# Mutating a nanobody against a lipoyl-binding domain-containing protein

The target was a lipoyl-binding domain-containing protein from unclassified Spirochaetota.

Target sequence: MAKAVVMPRSDVMTTESTFIVWLKDVGEPVEIGEPLFQVETEKSVLDIESLYEGVLLETFAEPGQVYGIGVPIGIIGSPGEKYDREALLGRKENSE

Starting nanobody sequence: QVQLQESGGGSVQAGGSLRLSCVASGSISRIYLTDWYRQAPGKQRELVAGITSGGSTSYGDFVKGRFTISRDNAKNTVYLQMDSLKPEDTAVYYCAALATDRSGSLGYYWGHGTQVTVSS

The two are predicted to dock like this:
């Protein structure tokens, strides 16, 4: 089942972080607890470990770009898994 | 509230070209990803192309180099250049965007669509 990888909160005061690099390639297997990407905060550069196992299916984050906490930056799932971008990345409910 | 408006659709003969535009407006904080989809009558909606805030692009397999997605940051506009059009490209084309509005609410927003018709 596909899961969104999001920009994590690195500490209580952080509202956004700079993405540095993916430590895995698209198509590469990923295990829970494995370093997946690096972010830069005001204080340090951190390795962020994966919360999911599977294959890195898609990446949206690029080096040097700033992402708010919780913003989807990639997708992990089964090899070749089809997924609904709207459902995984967020949706706006009809608020009529 | 983020609003997306497509334009540039129309009718063209096979082998021709069209350029679609997607203009984002409203209370936008950031746009992280803009996608083009299409849906032909009786078919499921399918991803055509996407472009990230950093400029990385992706394309559906059926595109095979015929379409190019790009962005003009000064105009807050994403384009889909469609070349070598075939009758099977006939569909309504939608843009969609992953964005935060000024309230900080993250959403995946959709435009209303623009018709592309390719005659044989």
């Amino acid at each position: 089942m596909a899961k969104a990888v999001v920009m994590p909160r690195s500490d209580v005061m952080t509202t956004e972080s700079t993405f540095i690099v993916w430590l895995k390639d698209v198509g590469e297997p990923v295990e829970i607890g494995e370093p997946l990407f690096q972010v830069e905060t005001e204080k340090s550069v951190l390795d962020i470990e994966s919360l999911y196992e599977g294959v890195l299916l898609e990446t949206f984050a690029e080096p040097g770009q700033v992402y708010g906490i919780g913003v989807p930056i990639g997708i992990i799932g089964s090899p070749g898994e089809k997924y609904d971008r709207e459902a995984l990345l967020g949706r706006k409910e009809n608020s009529e | 509230q983020v609003q997306l408006q497509e334009s540039g659709g129309g009718s063209v003969q096979a082998g021709g070209s069209l350029r679609l535009s997607c203009v984002a407006s409203g209370s936008i904080s950031r746009i992280y990803l803009t996608d083009w989809y299409r849906q032909a009558p009786g078919k499921q909606r399918e991803l055509v192309a996407g472009i990230t805030s950093g400029g990385s692009t992706s394309y559906g397999d059926f595109v095979k180099g015929r379409f190019t997605i790009s962005r003009d940051n000064a105009k807050n506009t994403v384009y889909l250049q469609m070349d070598s059009l075939k009758p099977e490209d006939t569909a309504v084309y939608y843009c969609a965007a992953l964005a935060t509005d000024r309230s900080g609410s993250l959403g995946y927003y959709w435009g209303h669509g623009t018709q592309v018709t390719v005659s044989s």

All structures and binding outcomes described here were predicted by computer rather than measured.

## 1. Serine 105 to aspartate

The serine 105 to aspartate form of the binder was predicted to grip the target about as tightly as its parent, the starting design. Ser105, in the CDR3 loop, only grazed target Lys92, and aspartate did no more despite its complementary charge. Elsewhere, binder Leu47 gained packing against target Arg85, while binder Trp110 gained packing against target Arg91 and lost a hydrogen bond to target Glu86. The mutation was not kept.

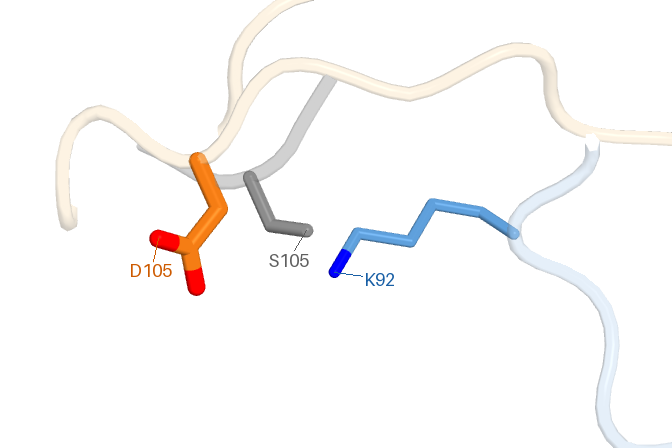
Serine 105 to aspartate beside target Lys92, with the old side chain in gray, the new one in orange and the target in blue. Only one of the repeated predictions is pictured each time, with dashes for its possible hydrogen bonds; a bond that most other predictions lack is treated as absent in the text.

## 2. Leucine 33 to glutamate and serine 58 to glutamate

With leucine 33 to glutamate and serine 58 to glutamate, predicted binding suffered badly. In the parent, Leu33 of CDR1 rested against target Phe60, and Ser58 of CDR2 lightly brushed target Glu58 and Arg85. The mutant could not be placed reliably on the target. A charge against the phenyl ring, or repulsion from target Glu58, could have been responsible, but the two mutations were not separated. Both were discarded.

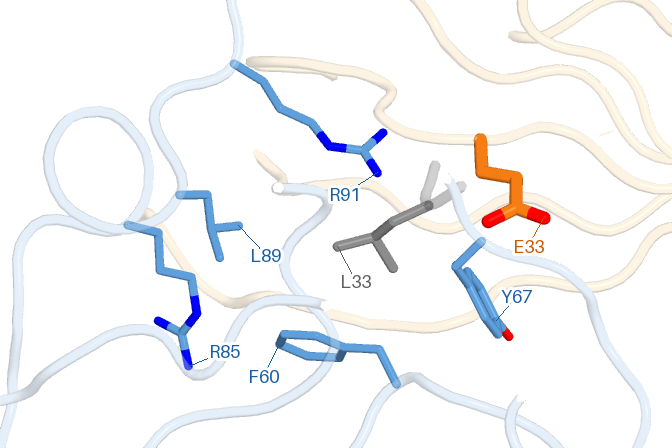
Leucine 33 to glutamate, with target Phe60, Tyr67, Arg85, Leu89 and Arg91.

## 3. Leucine 33 to glycine and serine 53 to lysine

For the mutant combining leucine 33 to glycine with serine 53 to lysine, modelled engagement with the target faded sharply. No dependable binding geometry emerged. Glycine removed the side chain that had covered target Phe60, while lysine put a long, charged chain where Ser53 of CDR2 had scarcely reached target Gln65 and Tyr67. Lost hydrophobic packing was a plausible cause, although the lysine may have contributed. The parent stayed unchanged.

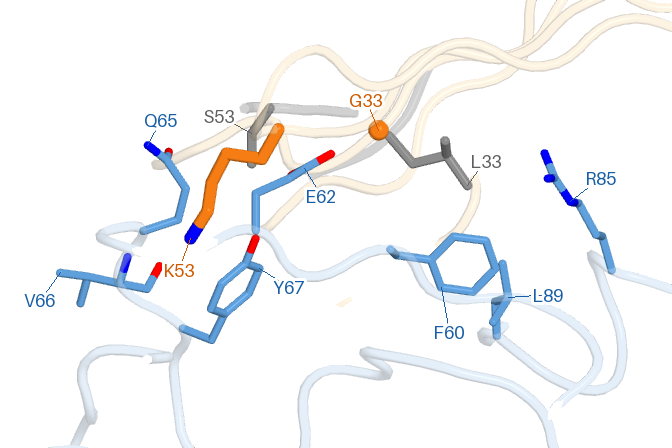
Leucine 33 to glycine and serine 53 to lysine, laid onto the parent's pose near target Phe60, Gln65 and Tyr67.

## 4. Glycine 54 to proline

The expected effect of glycine 54 to proline was much weaker binding. The backbone of Gly54, in CDR2, had made a hydrogen bond to target Glu62, and the mutant had no convincing bound arrangement. Proline lacks an amide hydrogen and restricts backbone angles, so it may have distorted this loop. Glycine was retained.

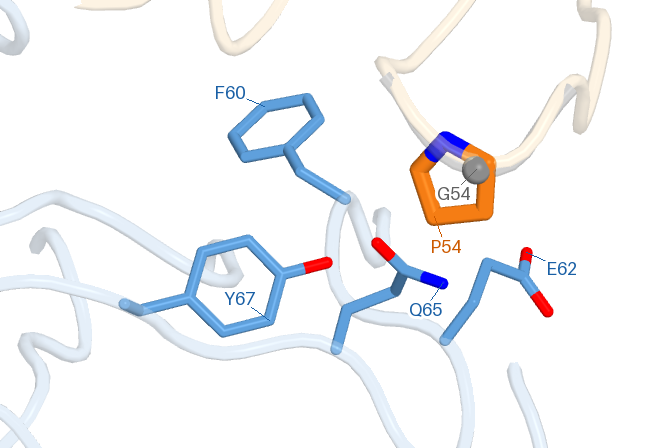
Glycine 54 to proline, with target Phe60, Glu62, Gln65 and Tyr67.

## 5. Tyrosine 109 to tryptophan

With tyrosine 109 to tryptophan, the binder's computed association with the target improved. Tyr109 of CDR3 had made only glancing contact with target Lys92, whereas tryptophan packed against both Lys92 and Glu96 of the target. The larger ring probably offered more surface to the aliphatic parts of these side chains. Binder Ser53 also gained a hydrogen bond to target Gln65, and binder Trp110 lost one to target Glu86. This mutant became the parent.

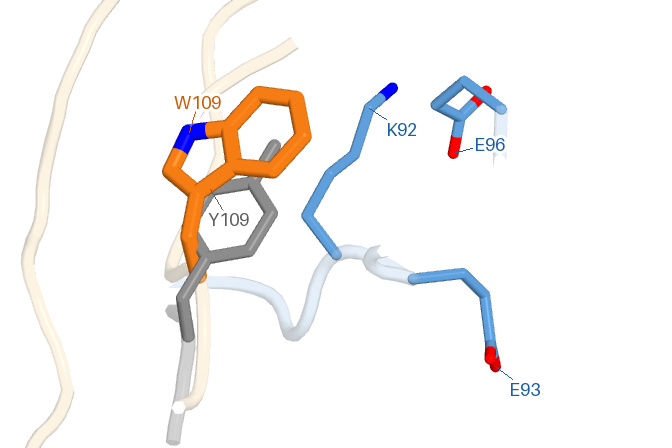
Tyrosine 109 to tryptophan, with target Lys92, Glu93 and Glu96.

## 6. Serine 56 to tyrosine

Serine 56 to tyrosine was evaluated, and this mutant was predicted to bind far more weakly than the parent. Ser56 of CDR2 had hydrogen bonded to target Glu62 through both its backbone and its side chain. With tyrosine, the binder's position became uncertain. Tyrosine also has a hydroxyl, but presumably held it too far out to replace that of serine. The mutation was dropped.

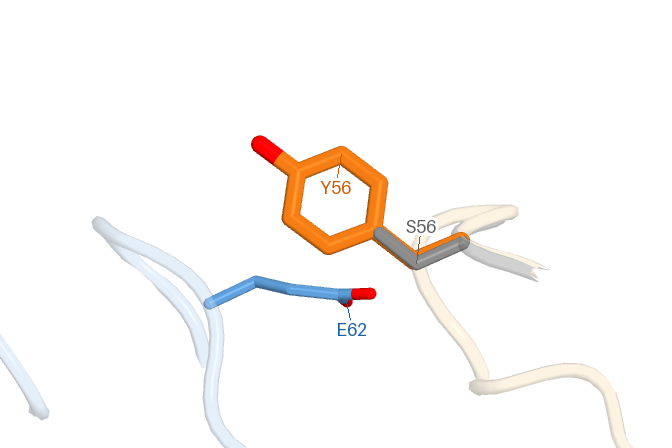
Serine 56 to tyrosine beside target Glu62.

## 7. Glycine 54 to glutamate

The glycine 54 to glutamate form was predicted to grip the target far less tightly. Where the parent had a backbone hydrogen bond from Gly54 to target Glu62, the mutant gave no trustworthy complex. Repulsion between the two glutamates was possible, but since proline had also fared badly, a need for glycine's small size or backbone freedom would explain both results. The parent was kept.

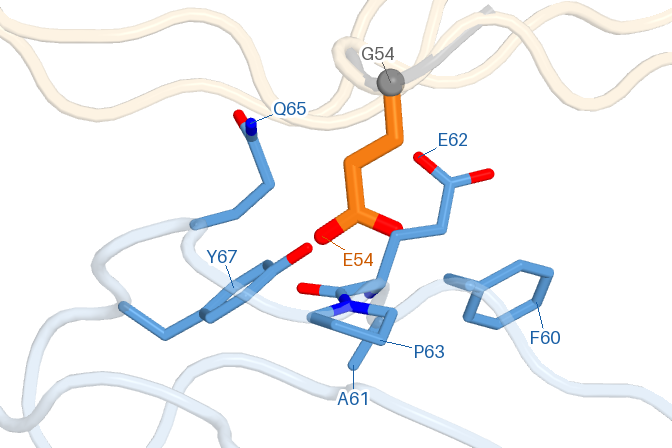
Glycine 54 to glutamate, laid onto the parent's pose near target Phe60, Glu62, Pro63 and Gln65.

## 8. Tyrosine 32 to valine

In the case of tyrosine 32 to valine, modelled binding suffered severely. Tyr32 of CDR1 had lain against target Tyr67 and Val71 and hydrogen bonded to the backbone of target Gly68. The mutant found no well-defined position. Valine is hydrophobic, but it has no hydroxyl and was probably too short to span this patch. Tyrosine stayed.

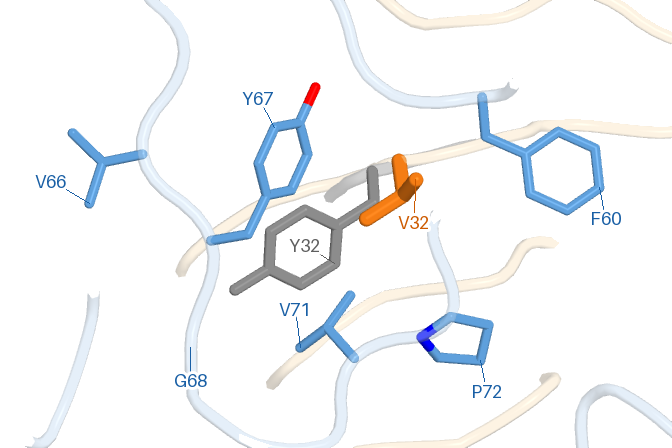
Tyrosine 32 to valine, with target residues including Tyr67, Gly68 and Val71.

## 9. Tyrosine 32 to lysine and leucine 33 to phenylalanine

When tyrosine 32 to lysine was paired with leucine 33 to phenylalanine, predicted engagement fell steeply. The complex could not be modelled with confidence. Lysine removed the ring that had met target Tyr67 and Val71, and phenylalanine may have been too bulky beside target Phe60. The loss could not be assigned to either mutation, and neither was carried forward.

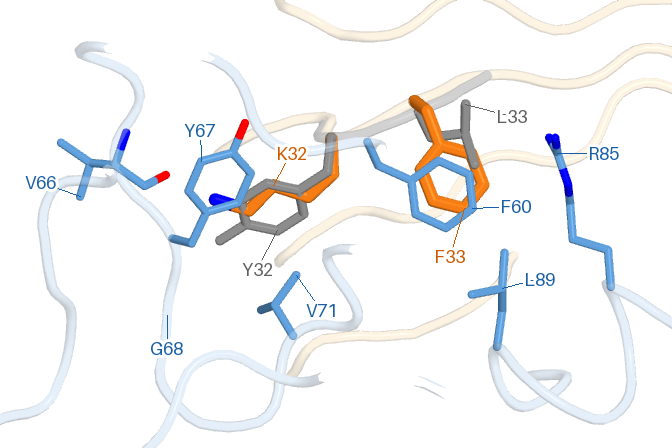
Tyrosine 32 to lysine and leucine 33 to phenylalanine, laid onto the parent's pose near target Phe60, Tyr67 and Val71.

## 10. Serine 58 to isoleucine

The expected effect of serine 58 to isoleucine was stronger binding. Binder Ser58 had hardly met target Glu58 and Arg85, but isoleucine packed against target Glu58, and framework Tyr37 of the binder gained packing against target Glu86. A charged residue still has methylene groups, and the larger nonpolar side chain may have made use of them. This mutant, carrying Ile58 and Trp109, became the parent.

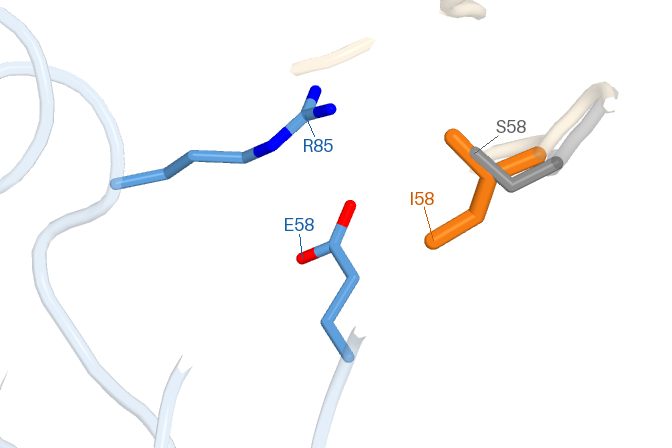
Serine 58 to isoleucine, with target Glu58 and Arg85.

## 11. Tyrosine 32 to histidine

With tyrosine 32 to histidine, the computed association deteriorated greatly. Histidine stayed against target Val71 but lost both the packing with target Tyr67 and the hydrogen bond to the backbone of target Gly68. Its smaller ring apparently could not reach all of tyrosine's partners. The mutation was rejected.

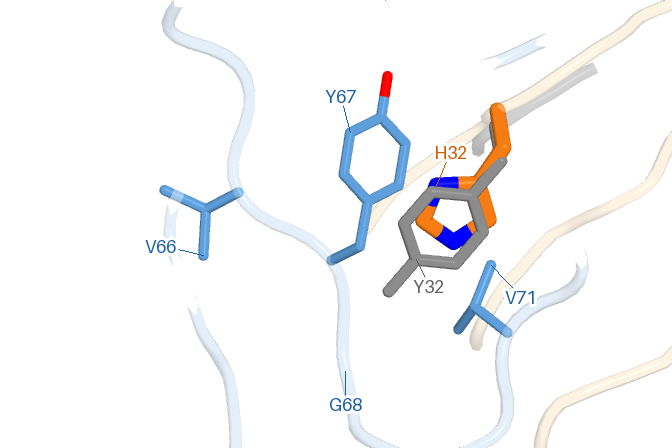
Tyrosine 32 to histidine, with target Val66, Tyr67, Gly68 and Val71.

## 12. Serine 53 to asparagine and leucine 106 to threonine

Serine 53 to asparagine and leucine 106 to threonine were evaluated together, and the mutant was predicted to bind more strongly than the parent. Binder Ser53 had hydrogen bonded to target Gln65, whereas asparagine packed against that residue and hydrogen bonded to target Tyr67. In CDR3, Thr106 sat against target Val71, as leucine had.

Elsewhere, binder Tyr37 and Tyr108 gained hydrogen bonds to target Arg85. Target Glu62 gained packing from binder Thr52 but lost its hydrogen bond with the backbone of binder Gly54, which suggested that this bond alone had not explained the earlier need for glycine. Neither mutation could be credited separately, and both entered the new parent.

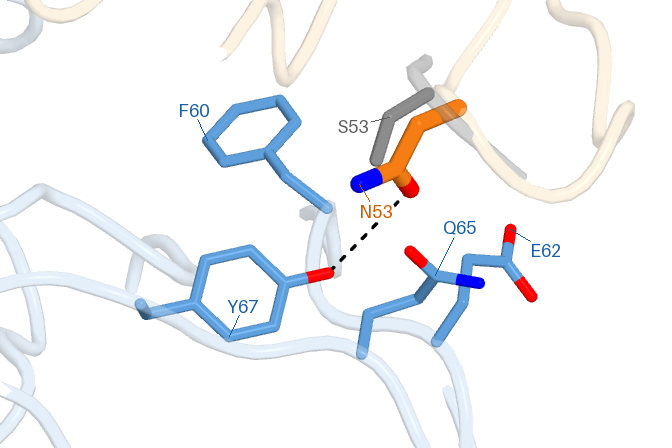
Serine 53 to asparagine, with target Phe60, Glu62, Gln65 and Tyr67.

## 13. Tyrosine 32 to tryptophan

The tyrosine 32 to tryptophan form was modelled as gripping the target much less tightly. Tryptophan still contacted target Tyr67 and Val71, but binder Arg30, Thr52 and Asn53 lost their packing against target Val66, Glu62 and Gln65, respectively. Arg30 did gain a hydrogen bond to the backbone of target Val66. The larger ring may have nudged the neighboring loops out of place. The parent kept its tyrosine.

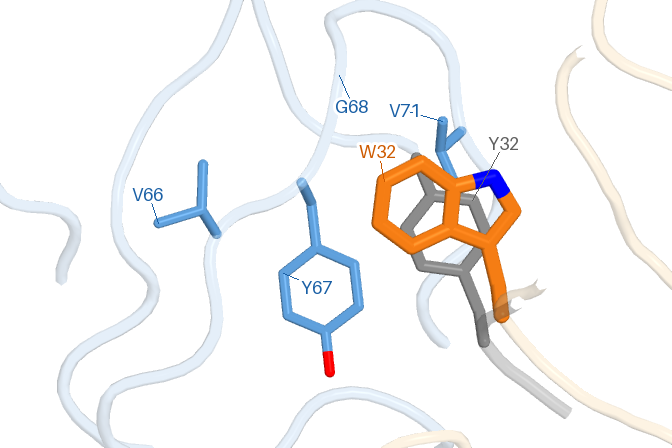
Tyrosine 32 to tryptophan, with target Val66, Tyr67, Gly68 and Val71.

## 14. Tyrosine 108 to aspartate

As for tyrosine 108 to aspartate, predicted binding suffered heavily. Tyr108 of CDR3 had hydrogen bonded to target Arg85, packed against target Glu86, Leu89 and Gly90, and made backbone-to-backbone hydrogen bonds with target Gly90 and Lys92. No reliable pose remained after the mutation. Aspartate probably gave up the ring's broad packing while bringing a like charge near target Glu86. It was not adopted.

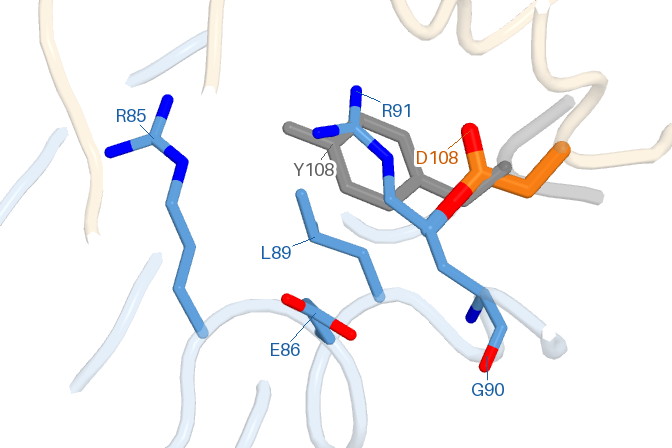
Tyrosine 108 to aspartate, with target Arg85, Glu86, Leu89, Gly90 and Arg91.

## 15. Aspartate 35 to arginine

The aspartate 35 to arginine mutant's engagement with the target was predicted to fade drastically. Asp35 of CDR1 had formed a salt bridge with target Arg85, and reversing its charge left the binder without a credible placement. The likely reason was that an attractive pair had given way to two bulky, mutually repelling side chains. Aspartate was retained.

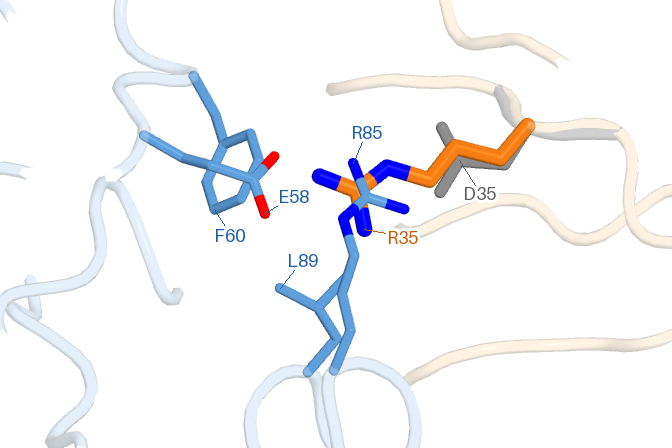
Aspartate 35 to arginine, laid onto the parent's pose near target Glu58, Phe60, Arg85 and Leu89.

## 16. Asparagine 53 to arginine

Asparagine 53 to arginine was expected to make binding neither appreciably stronger nor weaker. Arginine kept the packing against target Gln65 and hydrogen bonded to it instead of to target Tyr67. The backbone bond from binder Gly54 to target Glu62 also returned. These exchanges seemed to balance, and the parent kept Asn53.

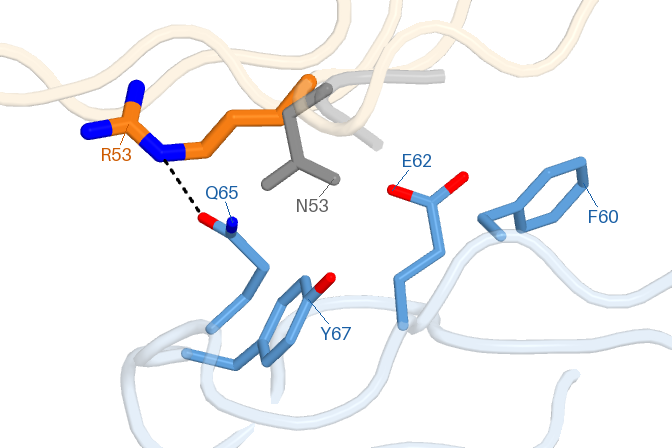
Asparagine 53 to arginine, with target Phe60, Glu62, Gln65 and Tyr67.

## 17. Serine 105 to aspartate

With serine 105 to aspartate, now made in the current parent, the modelled association improved. Serine had only skimmed target Lys92, but aspartate formed a salt bridge with it. The same mutation had made no such bridge in the first mutant, so its value appeared to depend on the mutations acquired since. Binder Trp109 may have helped to position the lysine, although no mutant isolated that effect. Asp105 was carried forward.

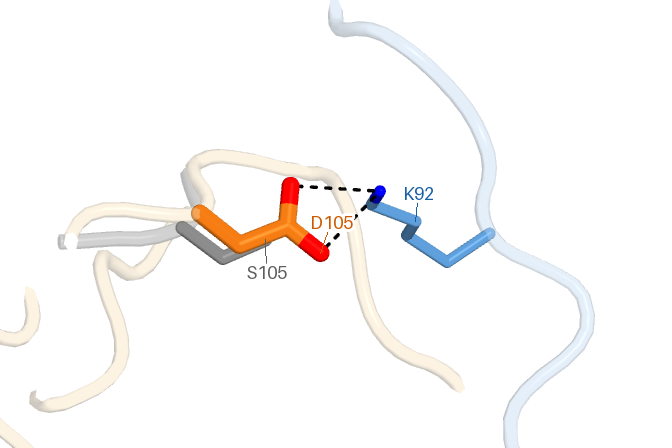
Serine 105 to aspartate beside target Lys92.

## 18. Leucine 33 to aspartate

Leucine 33 to aspartate was evaluated, and the mutant was predicted to bind far more weakly than the parent. Binder Leu33 had leaned on target Phe60, and with aspartate the binding geometry was unresolved. This single mutation indicated that position 33 mattered by itself. Together with the double mutants bearing glutamate, glycine or phenylalanine there, it suggested a need for a nonpolar side chain of about leucine's size. Leucine was kept.

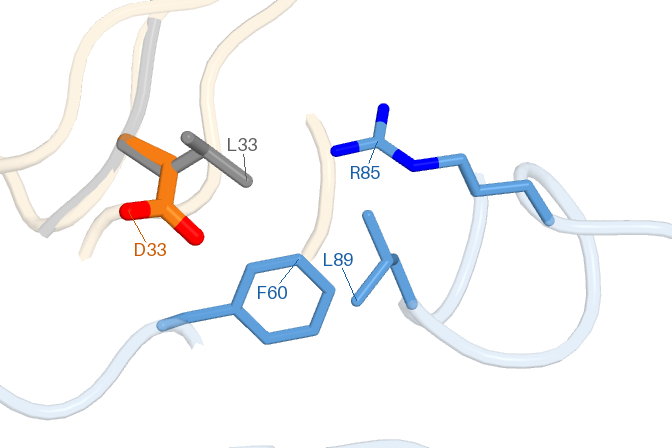
Leucine 33 to aspartate, laid onto the parent's pose near target Phe60, Arg85 and Leu89.

## The final design and what the target favored

The best design was mutant 17, which combined serine 53 to asparagine, serine 58 to isoleucine, serine 105 to aspartate, leucine 106 to threonine and tyrosine 109 to tryptophan. It was predicted to bind far better than the starting nanobody, through a confidently modelled interface.

Final sequence: QVQLQESGGGSVQAGGSLRLSCVASGSISRIYLTDWYRQAPGKQRELVAGITNGGSTIYGDFVKGRFTISRDNAKNTVYLQMDSLKPEDTAVYYCAALATDRSGDTGYWWGHGTQVTVSS

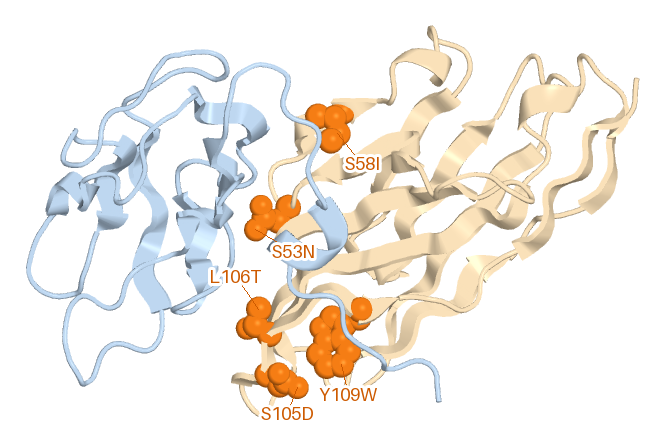
The whole final complex, with the target in pale blue, the binder in pale orange and the side chains that differ from the start as orange spheres.

The predictions favored a close fit over the target's hydrophobic residues. Binder Tyr32 lay against target Tyr67 and Val71 and bonded to the target's Gly68 backbone, while binder Leu33, Leu98 and Thr106 covered target Phe60, Pro72 and Val71, respectively. Near target Glu62, they favored small CDR2 residues: glycine at 54 and the hydrogen-bonding Thr52 and Ser56. Binder position 53 was more tolerant, accepting asparagine or arginine against target Gln65.

Around the target's charged residues, the predictions favored opposite charges combined with packing. Binder Arg30, Asp35, Arg45 and Asp105 formed salt bridges with target Glu16, Arg85, Glu86 and Lys92, respectively, although Asp105 helped only in the later parent. The binder's aromatic Tyr37, Tyr108, Trp109 and Trp110 lined the target stretch from Arg85 to Asn94. Larger hydrophobic side chains helped at the lightly engaged binder positions 58 and 109, though the packing of Ile58 was not evident in the final complex.

The predictions argued against shrinking or enlarging binder Tyr32, putting an acid at position 33 or 108, reversing the charge at 35, replacing Gly54, or adding bulk at 56.